# Side-chain swaps in a minibinder against Archaeoglobus VhtD-2

The target, F420-nonreducing hydrogenase (VhtD-2) from Archaeoglobus, possibly a single domain of it: MSRILVVGVGNPLMGDDGLGIRVVEELKRRRLPKNVTVMDGGTGSFDLVNYFFFYDVVVIVDAVNFGGKPGRVYRLPVERVLKRKIASIHDLDIFYAISAMSAIQAMPRVILIGAEVKNLAEFSEMSSEAEEAVKKVVKRIVKLVTPSSGRRARIRRTRVQRLKPAPT

The starting 78-residue minibinder: DEQEEPIRKIIRALKLLLSSPDASWDDFEALAELLREEYERMKKEKDPERREEQEELFRRAAVALAKFLKQLFEKEDE

Predicted complex (target, then binder):
């Protein structure tokens, strides 16, 4: 069974930038499979890479500013984000850590789930578009991490063959 | 005690490069390759205590390599 980390990043004091943290809060209220760990990643420090060594798949949840419609949800392999220097609202240190791990071929499969921002005002509430995006992202993550007989679109595809770097 | 593990040499090299104005992408690629080799070596370690020690050192090296990469990107954006 693949070990999955879901880590949300962002700043809940900055309007829609709190989206990743809100998703984590919502996921923690749910019963998820035992192979799934949900973590508040704060603002995305380098040290988060230490957790990646214990997982086969890492899902990063973040607010993004790709110029799309507010509340739009994206699912991207992290390589696409790193290659274009298209990042979340912040230039997060975790993305440099992911790039370094990729260069040494010591990386789990990493997926970015992002939602387009509308409002970043300090001490503001999340926009209605971002609130709706939280619901969509939670649903996508639950579906992604929950096994379903008969479904073919799972993270268990053959190329997720156990990228686990170190045993426990 | 006199034998220094290759991973500790890599960490020290990364720390020196982080303070160097002449650090380059070639240095990053070289250290990334050395660290990849150490990662493969660590995966073969069977002694639990030794493995835990090496994993900690490797995580420190990975963080240092990430900081070095960020420095290289910021230098190009000048």
């Amino acid at each position: 069974m693949s070990r999955i980390l879901v880590v949300g990043v962002g700043n809940p004091l900055m309007g829609d930038d709190g989206l990743g943290i809100r998703v984590v809060e919502e996921l923690k209220r749910r019963r998820l499979p035992k192979n799934v760990t949900v973590m508040d990643g704060g603002t995305g420090s380098f040290d988060l890479v230490n957790y990646f060594f214990f997982y086969d798949v890492v899902v990063i949840v973040d607010a993004v500013n790709f110029g799309g419609k507010p509340g739009r949800v994206y699912r991207l392999p992290v390589e696409r984000v790193l290659k274009r220097k298209i990042a979340s609202i912040h230039d997060l240190d975790i993305f440099y850590a992911i790039s370094a791990m990729s260069a040494i071929q010591a990386m789990p499969r990493v997926i970015l789930i992002g939602a387009e921002v509308k409002n970043l005002a300090e001490f503001s509430e999340m926009s209605s578009e971002a609130e709706e995006a939280v619901k969509k992202v939670v649903k996508r993550i639950v579906k992604l991490v929950t096994p379903s007989s008969g479904r073919r679109a799972r993270i268990r595809r053959t190329r997720v063959q156990r990228l686990k770097p170190a045993p426990t | 005690d006199e034998q220094e593990e290759p991973i500790r040499k890599i960490i020290r090299a990364l720390k020196l490069l982080l303070s160097s104005p002449d650090a380059s992408w070639d240095d990053f690629e070289a250290l990334a390759e050395l660290l990849r080799e150490e990662y493969e070596r660590m995966k073969k370690e069977k002694d639990p205590e030794r493995r835990e020690e090496q994993e900690e050192l490797f995580r420190r090296a990975a963080v240092a390599l990430a900081k070095f990469l960020k420095q290289l990107f910021e230098k190009e954006d000048e």

The site is a largely helical, hydrophobic stretch of the target that includes Phe46, Phe53, Tyr96, Ala97, Ala100 and Ile104, bordered by the charged Lys85 and Asp93. The binder meets it with helices 2 and 3. All structures and binding effects here are computed, and none has been tested experimentally.

Each trial alters the working design, the best so far, and is compared with it. Swapped residues always belong to the binder.

## Trial 1: Phe58→Leu + Val63→Ile + Phe73→His

Along helix 3, Phe58 rests on target Phe53, Ile104 and Ala106, Val63 grazes target Phe46, Asp47, Val49 and Asn50, and Phe73 lies against target Lys85 and Tyr96. Is the binder improved by these swaps?

Result: It appears so; predicted binding strengthens, and this becomes the working design. Ile63 packs on target Val49, His73 hydrogen-bonds to target Tyr96 while still resting on it, and Leu58 has no stable contact. Isoleucine's extra reach and histidine's polar ring may outweigh the packing lost at 58.

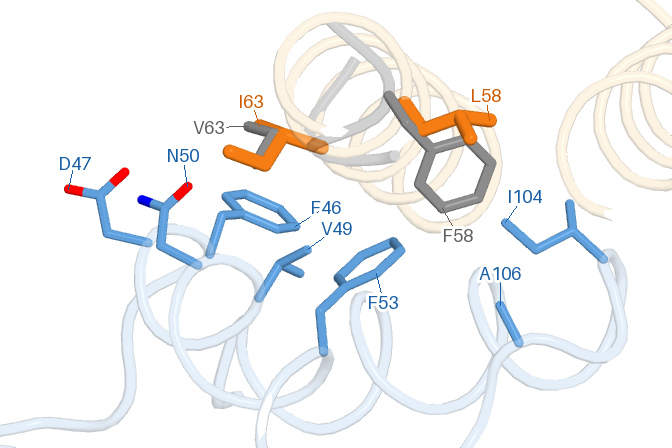
Val63→Ile and Phe58→Leu near target Phe46, Val49, Phe53 and Ile104, with old side chains gray, new ones orange and target residues blue. These views use one predicted model apiece and draw its polar contacts as dashes; the description keeps to bonds found in a majority of the models.

## Trial 2: Arg36→Lys + Arg59→Asn + Asp77→Asn

Arg36, on helix 2, touches target Ile104 and Gln105 and hydrogen-bonds to the backbone of target Ala103. On helix 3, Arg59 meets target Asn50 and Phe53, while Asp77 has no lasting partner. Is this set neutral for binding?

Result: Yes, roughly neutral in the prediction, so the working design stays. Lys36 hydrogen-bonds to target Gln105 instead, and both new side chains at 36 and 59 preserve the packing. Asn77 remains unengaged. One hydrogen bond seems to substitute for another.

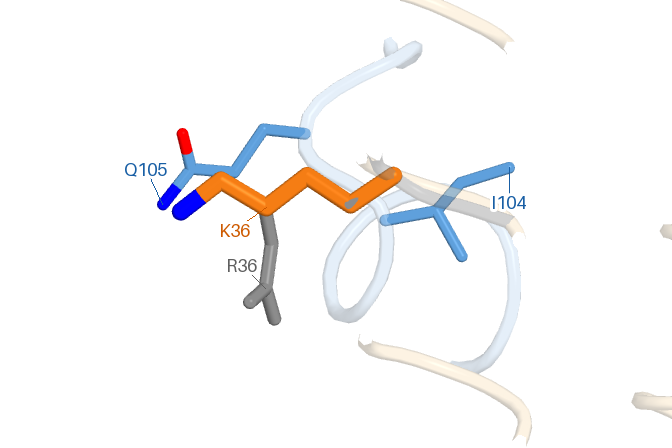
Arg36→Lys beside target Ile104 and Gln105, with the old binder laid onto the new pose.

## Trial 3: Phe28→Tyr + Ala66→Leu

Phe28, on helix 2, touches target Ala103. Ala66, on helix 3, nestles against target Phe46, Tyr96 and Ala97. Would these swaps count as affinity-maturing?

Result: No, predicted affinity erodes sharply, and no reliable complex emerges. Leucine may overfill a space suited to a methyl group, though the new hydroxyl at 28 could also contribute.

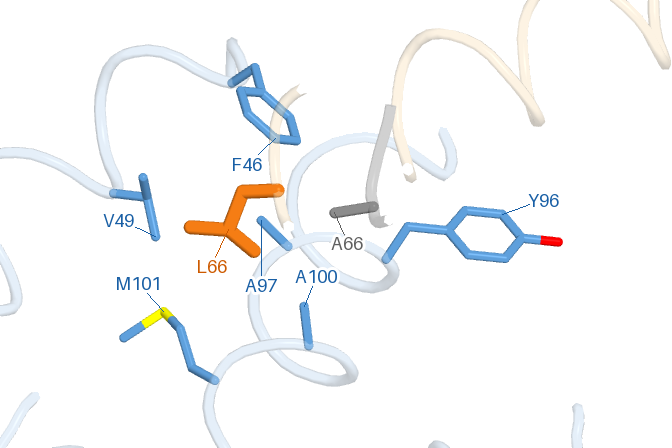
Ala66→Leu among target Phe46, Tyr96, Ala97 and Ala100.

## Trial 4: Glu55→Gln + Arg59→Asn + Glu78→Gln

On helix 3, Glu55 brushes target Phe53, and Arg59 lies on target Asn50 and Phe53. The terminal Glu78 makes no steady contact. How does this variant bind compared with the working design?

Result: It is predicted to bind more tightly, and all three swaps carry forward. Gln55 packs on target Phe53 and Phe54, and Asn59 hydrogen-bonds to target Asn50, although binder Arg36 loses its backbone bond. An uncharged amide probably suits aromatic neighbours better than a carboxylate. Asn59 also appeared in the neutral trial 2, so it may not suffice alone.

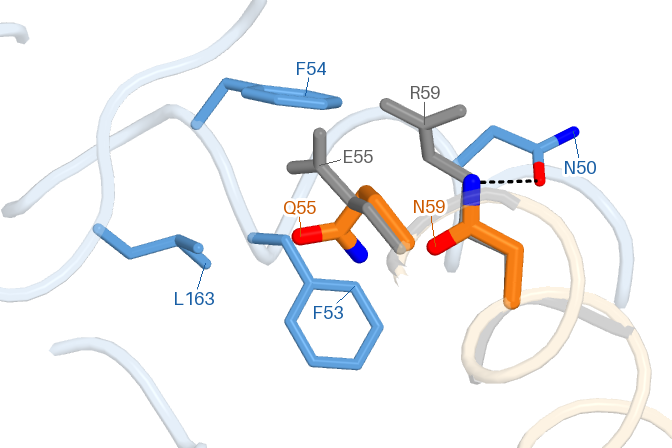
Arg59→Asn and Glu55→Gln near target Asn50, Phe53 and Phe54, with the old binder laid onto the new pose.

## Trial 5: Leu35→Val + Arg36→Gln + Lys70→Asn

Leu35 and Arg36 both lean on target Ile104, with Arg36 also reaching target Gln105. Lys70, on helix 3, lies along target Phe46 and Tyr96 and forms a salt bridge with target Asp93. What consequence do these swaps have for binding?

Result: Predicted binding becomes much weaker, and the binder's placement is uncertain. Every replacement is shorter, and asparagine cannot form the salt bridge, so both helices may lose their grip.

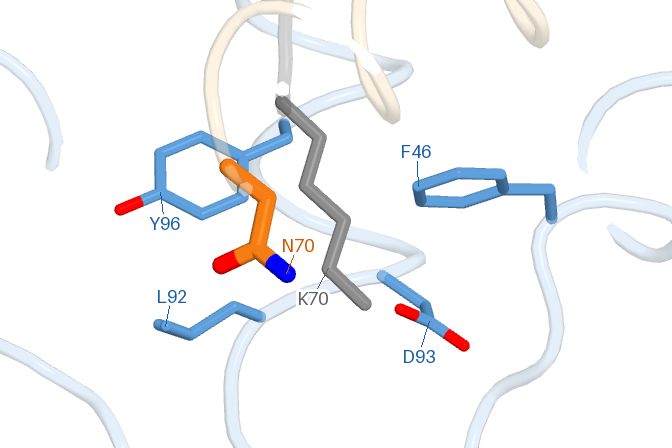
Lys70→Asn near target Phe46, Asp93 and Tyr96.

## Trial 6: Arg36→Glu + Leu69→Trp

Arg36 contacts target Ile104 and Gln105, while Leu69, on helix 3, sits on target Tyr96 and Ser99. Does this pair improve the binder?

Result: It appears not; modelled binding worsens greatly, without a dependable pose. Tryptophan may fit leucine's place poorly, and glutamate's negative charge may be unwelcome near the backbone carbonyls ending the target helix.

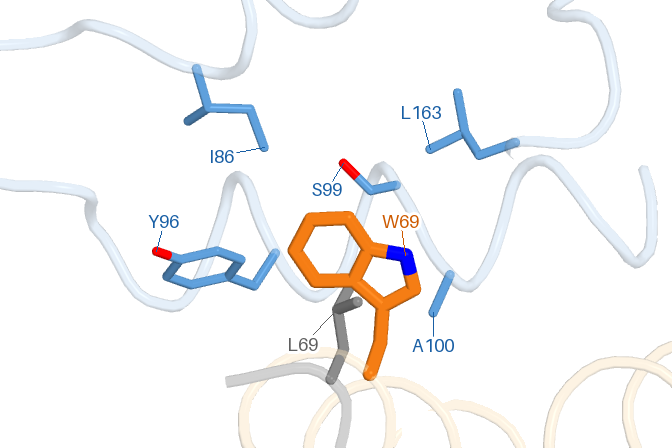
Leu69→Trp beside target Tyr96, Ser99 and Ala100.

## Trial 7: Ile63→Leu + Ala66→Phe + Leu69→Val

These successive turns of helix 3 meet target Phe46 and Val49 (Ile63), Phe46, Tyr96 and Ala97 (Ala66), and Tyr96 and Ser99 (Leu69). Is the change neutral for binding?

Result: No, it is predicted to be highly detrimental, and the docking is unresolved. As in trial 3, crowding at 66 is a likely cause, though the reshaped neighbours may share the blame.

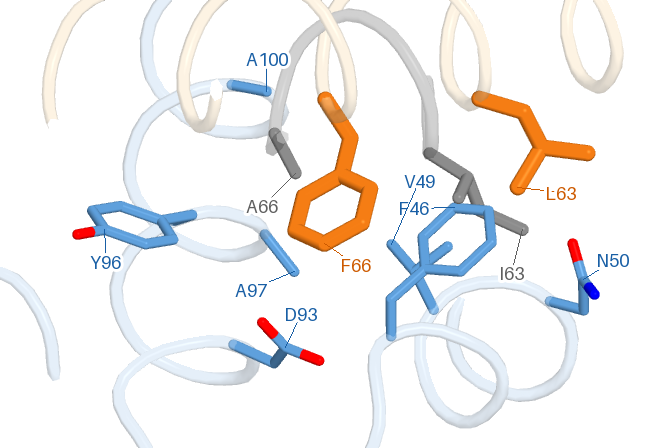
Ala66→Phe and Ile63→Leu near target Phe46, Val49, Tyr96 and Ala97.

## Trial 8: Met42→Ser + Glu52→Asp

Neither Met42 on helix 2 nor Glu52 on helix 3 touches the target consistently. Do these swaps mature affinity?

Result: No, computed affinity stays about flat, and they are not kept. Binder Ala62 picks up a contact with target Val49, but both new residues stay out of the interface, which probably explains the indifference.

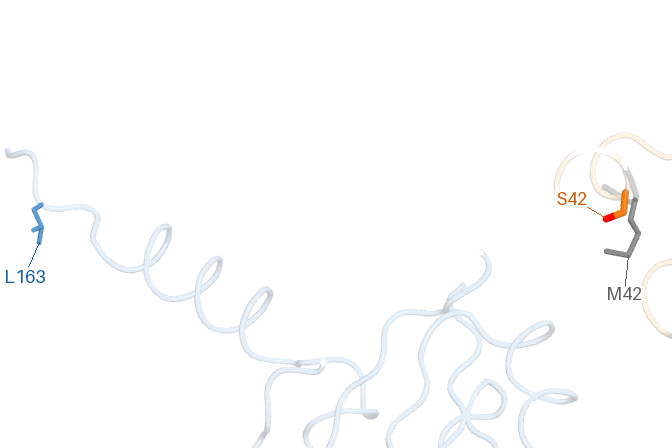
Met42→Ser, shown with target Leu163.

## Trial 9: Ile63→Arg + Leu69→Arg

Ile63 covers target Phe46 and Val49, and Leu69 covers target Tyr96 and Ser99. How does the double arginine variant compare with the working design?

Result: It is expected to bind far more weakly, with no trustworthy arrangement of the chains. Burying charged groups on this mostly nonpolar surface is probably costly.

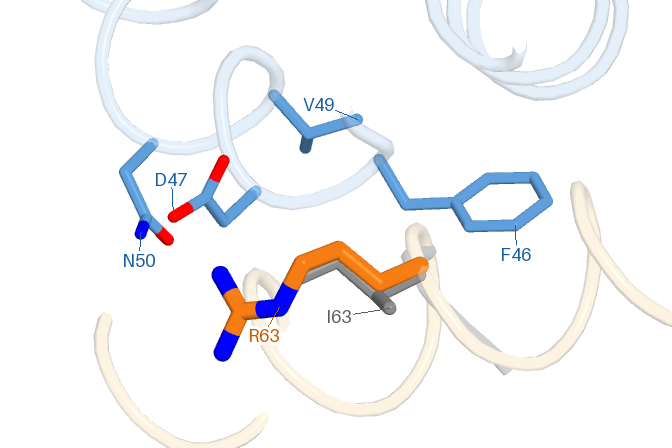
Ile63→Arg near target Phe46, Asp47 and Val49, with the variant laid onto the earlier design's pose.

## Trial 10: Gln55→Asn + Leu58→Lys + Ala62→Arg

All three helix 3 residues now rest on target Phe53, and Gln55 also reaches target Phe54. What do these swaps do to binding?

Result: It becomes much weaker in the model. The binder shifts, and Asn55 and Lys58 lose touch with the target. Arg62 hydrogen-bonds to target Asn50 and Gln105, and helix 2 gains contacts with target Leu163 and Lys164. These gains apparently cannot repay the disrupted packing around target Phe53.

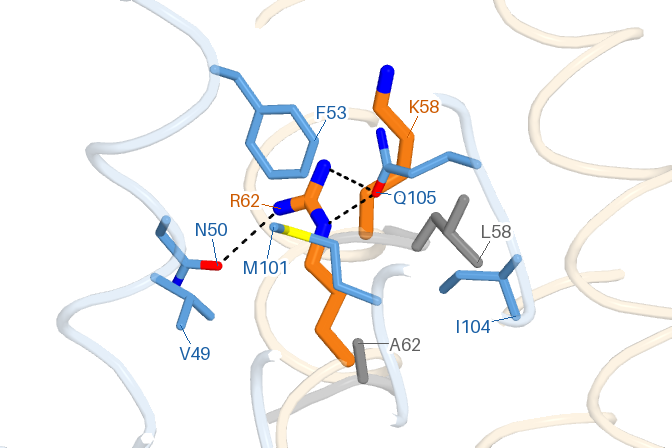
Ala62→Arg and Leu58→Lys near target Asn50, Phe53, Met101 and Gln105.

## Trial 11: Glu40→Tyr + Lys70→Phe + His73→Trp

Glu40, on helix 2, has no regular partner. Lys70 pairs with target Asp93, His73 hydrogen-bonds to target Tyr96, and both pack on that tyrosine. Is the binder improved by these aromatics?

Result: It appears not; predicted binding falls steeply. Phe70 and Trp73 still touch target Tyr96, Trp73 adds target Lys85 and Phe95, and Tyr40 skims target Gln105. However, the salt bridge and the hydrogen bond are gone, suggesting that extra packing cannot replace them.

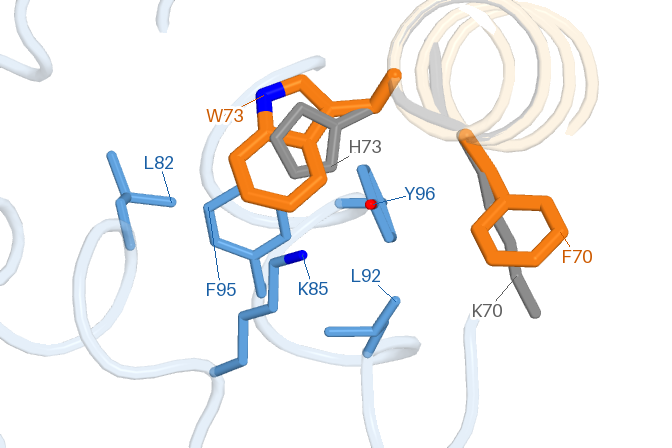
His73→Trp and Lys70→Phe near target Lys85, Phe95 and Tyr96, with the old binder laid onto the new pose.

## Trial 12: Glu40→Leu + Ala62→Trp + Leu69→Val

Glu40 is unengaged, Ala62 touches target Phe53, and Leu69 meets target Tyr96 and Ser99. Is this combination neutral for binding?

Result: No, it is strongly detrimental in the prediction. Leu40 finds no partner, Val69 keeps only target Tyr96, and Trp62 spreads over target Phe53, Ile104 and Ala106. Binder Asn59 and His73 lose their hydrogen bonds, perhaps because tryptophan props helix 3 away from the surface.

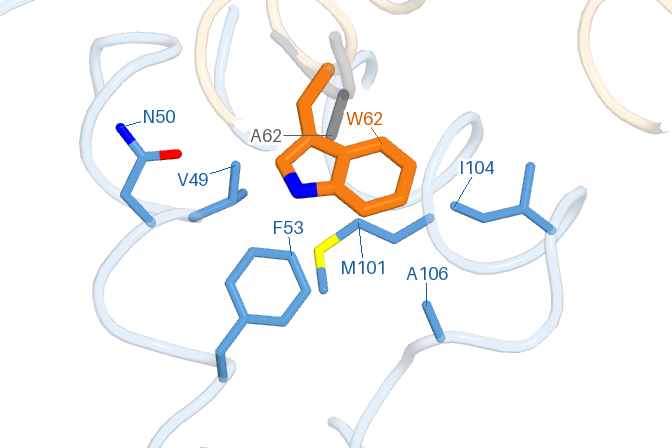
Ala62→Trp among target Phe53, Met101, Ile104 and Ala106.

## Trial 13: Tyr39→Met + Leu65→Tyr

Tyr39, on helix 2, lies against target Phe53 and Ala106. Leu65, on helix 3, sits over target Ala100. Would this pair be considered affinity-maturing?

Result: No, expected affinity drops heavily, and the model cannot place the binder with confidence. A rigid, polar-tipped ring may suit the surface over target Ala100 poorly, and losing the ring at 39 could add to the cost.

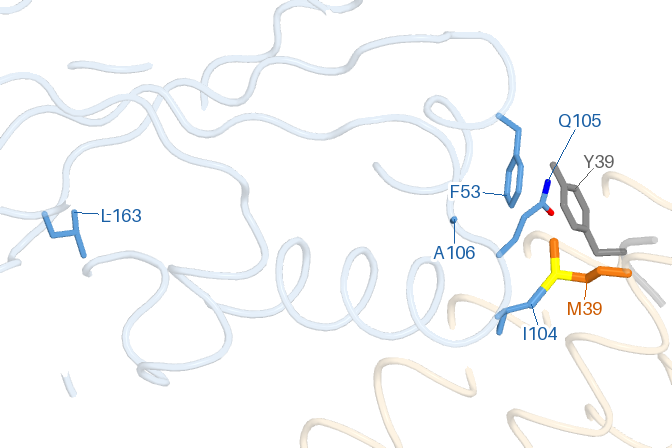
Tyr39→Met near target Phe53, Gln105 and Ala106.

## Trial 14: Ala32→Met + Gln55→Glu + Leu65→Phe

Ala32, on helix 2, touches target Ala103, Gln55 meets target Phe53 and Phe54, and Leu65 contacts target Ala100. How does this variant bind relative to the working design?

Result: Far more weakly, by prediction. Met32 retains target Ala103 and Phe65 adds target Ile104, but Glu55 disengages, and binder Phe28 and Leu58 lose their contacts. Added bulk may disturb the fit, and the restored charge at 55 probably hurts, consistent with trial 4.

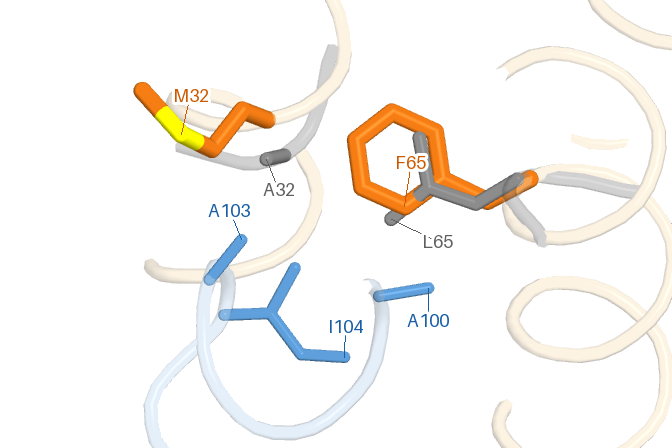
Leu65→Phe and Ala32→Met beside target Ala100, Ala103 and Ile104.

## Trial 15: Trp25→Gln + Ala62→Gly

Trp25, on helix 2, has no persistent contact, while Ala62 rests on target Phe53. What consequence does this pair have for binding?

Result: Predicted binding becomes stronger, and this is the new working design. Gln25 stays free, and Gly62 lightly brushes target Ala100, Met101 and Ile104. Binder Gln55 now hydrogen-bonds to target Gln105, Leu58 packs on target Ile104, and Tyr39 trades target Phe53 for Gln105. Glycine usually destabilizes helices, but here it may let helix 3 settle closer, which fits the losses with arginine and tryptophan at 62. A contribution from Gln25 remains possible.

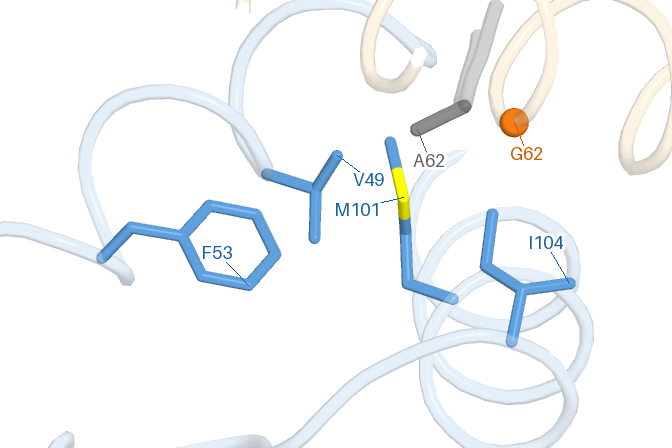
Ala62→Gly near target Val49, Phe53, Met101 and Ile104.

## Trial 16: Ala32→Phe + Tyr39→Phe + Lys67→His

Ala32 just reaches target Ala103 and Ile104, Tyr39 leans on target Gln105, and Lys67, on helix 3, lies along target Phe46. Do these swaps improve the binder?

Result: It appears not; computed binding is much worse, and the pose is doubtful. Bulk at 32 may again interfere, as in trial 14, although the other swaps cannot be cleared.

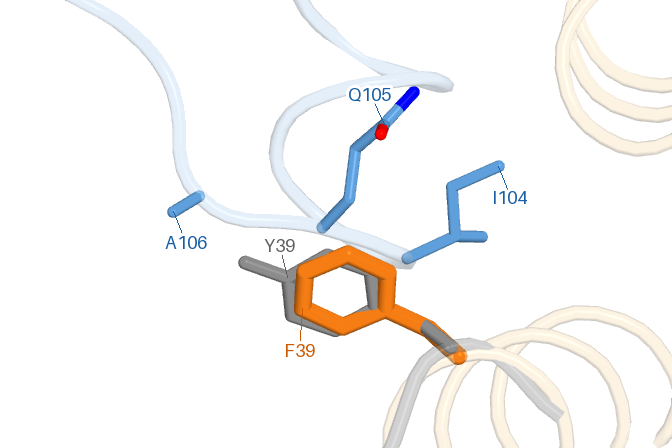
Tyr39→Phe near target Ile104, Gln105 and Ala106, with the variant laid onto the earlier design's pose.

## Trial 17: Arg36→Met + Leu65→Phe + Glu76→Leu

Arg36 touches target Ile104, Leu65 touches target Ala100, and Glu76, late in helix 3, forms a salt bridge with target Lys85. Is this set neutral for binding?

Result: No, it is predicted to be very damaging, leaving no well-defined complex. Leucine cannot make the salt bridge, and an aromatic ring at 65 once more accompanies a loss. Removing the charge at 36 may matter too.

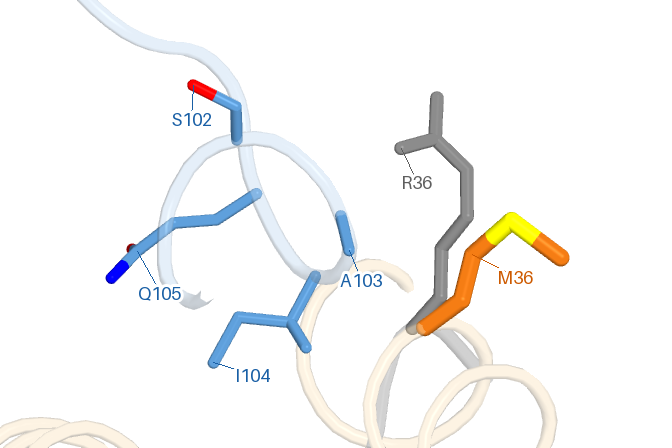
Arg36→Met near target Ala103, Ile104 and Gln105, with the variant laid onto the earlier design's pose.

## Trial 18: Leu35→Ile + Asn59→Tyr + Leu65→Val

Leu35 packs on target Ile104, Asn59 now hydrogen-bonds to target Gln105, and Leu65 covers target Ala100. Do these swaps mature affinity?

Result: No, modelled affinity erodes severely, and the binding mode is uncertain. Tyrosine is probably too long to reproduce asparagine's hydrogen bond, and β-branched side chains may not match leucine's fit at 35 and 65.

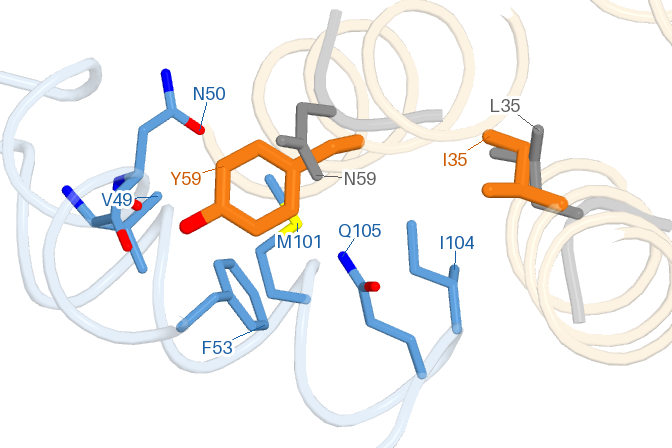
Asn59→Tyr and Leu35→Ile near target Phe53, Ile104 and Gln105, with the variant laid onto the earlier design's pose.

## What this target wants from a binder

The best design comes from trial 15. It carries Trp25→Gln + Glu55→Gln + Phe58→Leu + Arg59→Asn + Ala62→Gly + Val63→Ile + Phe73→His + Glu78→Gln, has a confidently modelled interface, and is predicted to bind far better than the start.

Its sequence: DEQEEPIRKIIRALKLLLSSPDASQDDFEALAELLREEYERMKKEKDPERREEQQELLNRAGIALAKFLKQLHEKEDQ

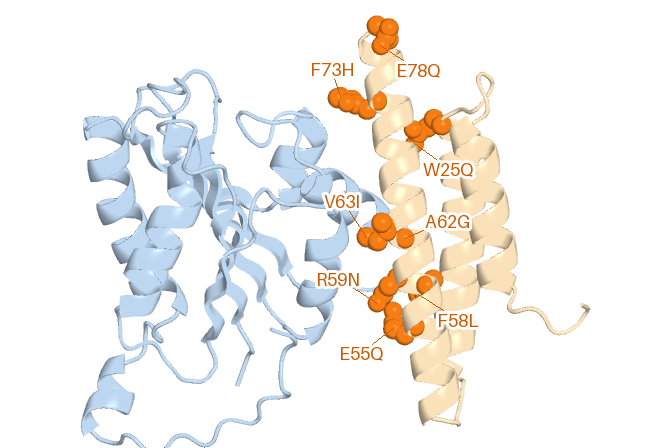
The whole final complex, with the target pale blue, the binder pale orange and side chains that differ from the start as orange spheres.

Because swaps always came in groups, each position's preference is an inference. The predictions favor a close-fitting helix 3, with very small residues at binder positions 62 and 66. Aliphatic side chains surround them: Leu58 on target Ile104, Ile63 on target Phe46 and Met101, Leu65 on target Ala100, and Leu69 on target Tyr96. Helix 2 supports this with Leu35 and a long, positive residue at 36 against target Ile104, and Tyr39 against target Gln105.

At the edges, the predictions favor matched polar partners. Binder Gln55 and Asn59 hydrogen-bond to target Gln105, His73 hydrogen-bonds to target Tyr96, and Lys70 and Glu76 pair with target Asp93 and Lys85.

They disfavor bulk at binder positions 32, 62 and 66, aromatic rings at 65, charges in the hydrophobic centre, and trading salt bridges or hydrogen bonds for more nonpolar surface.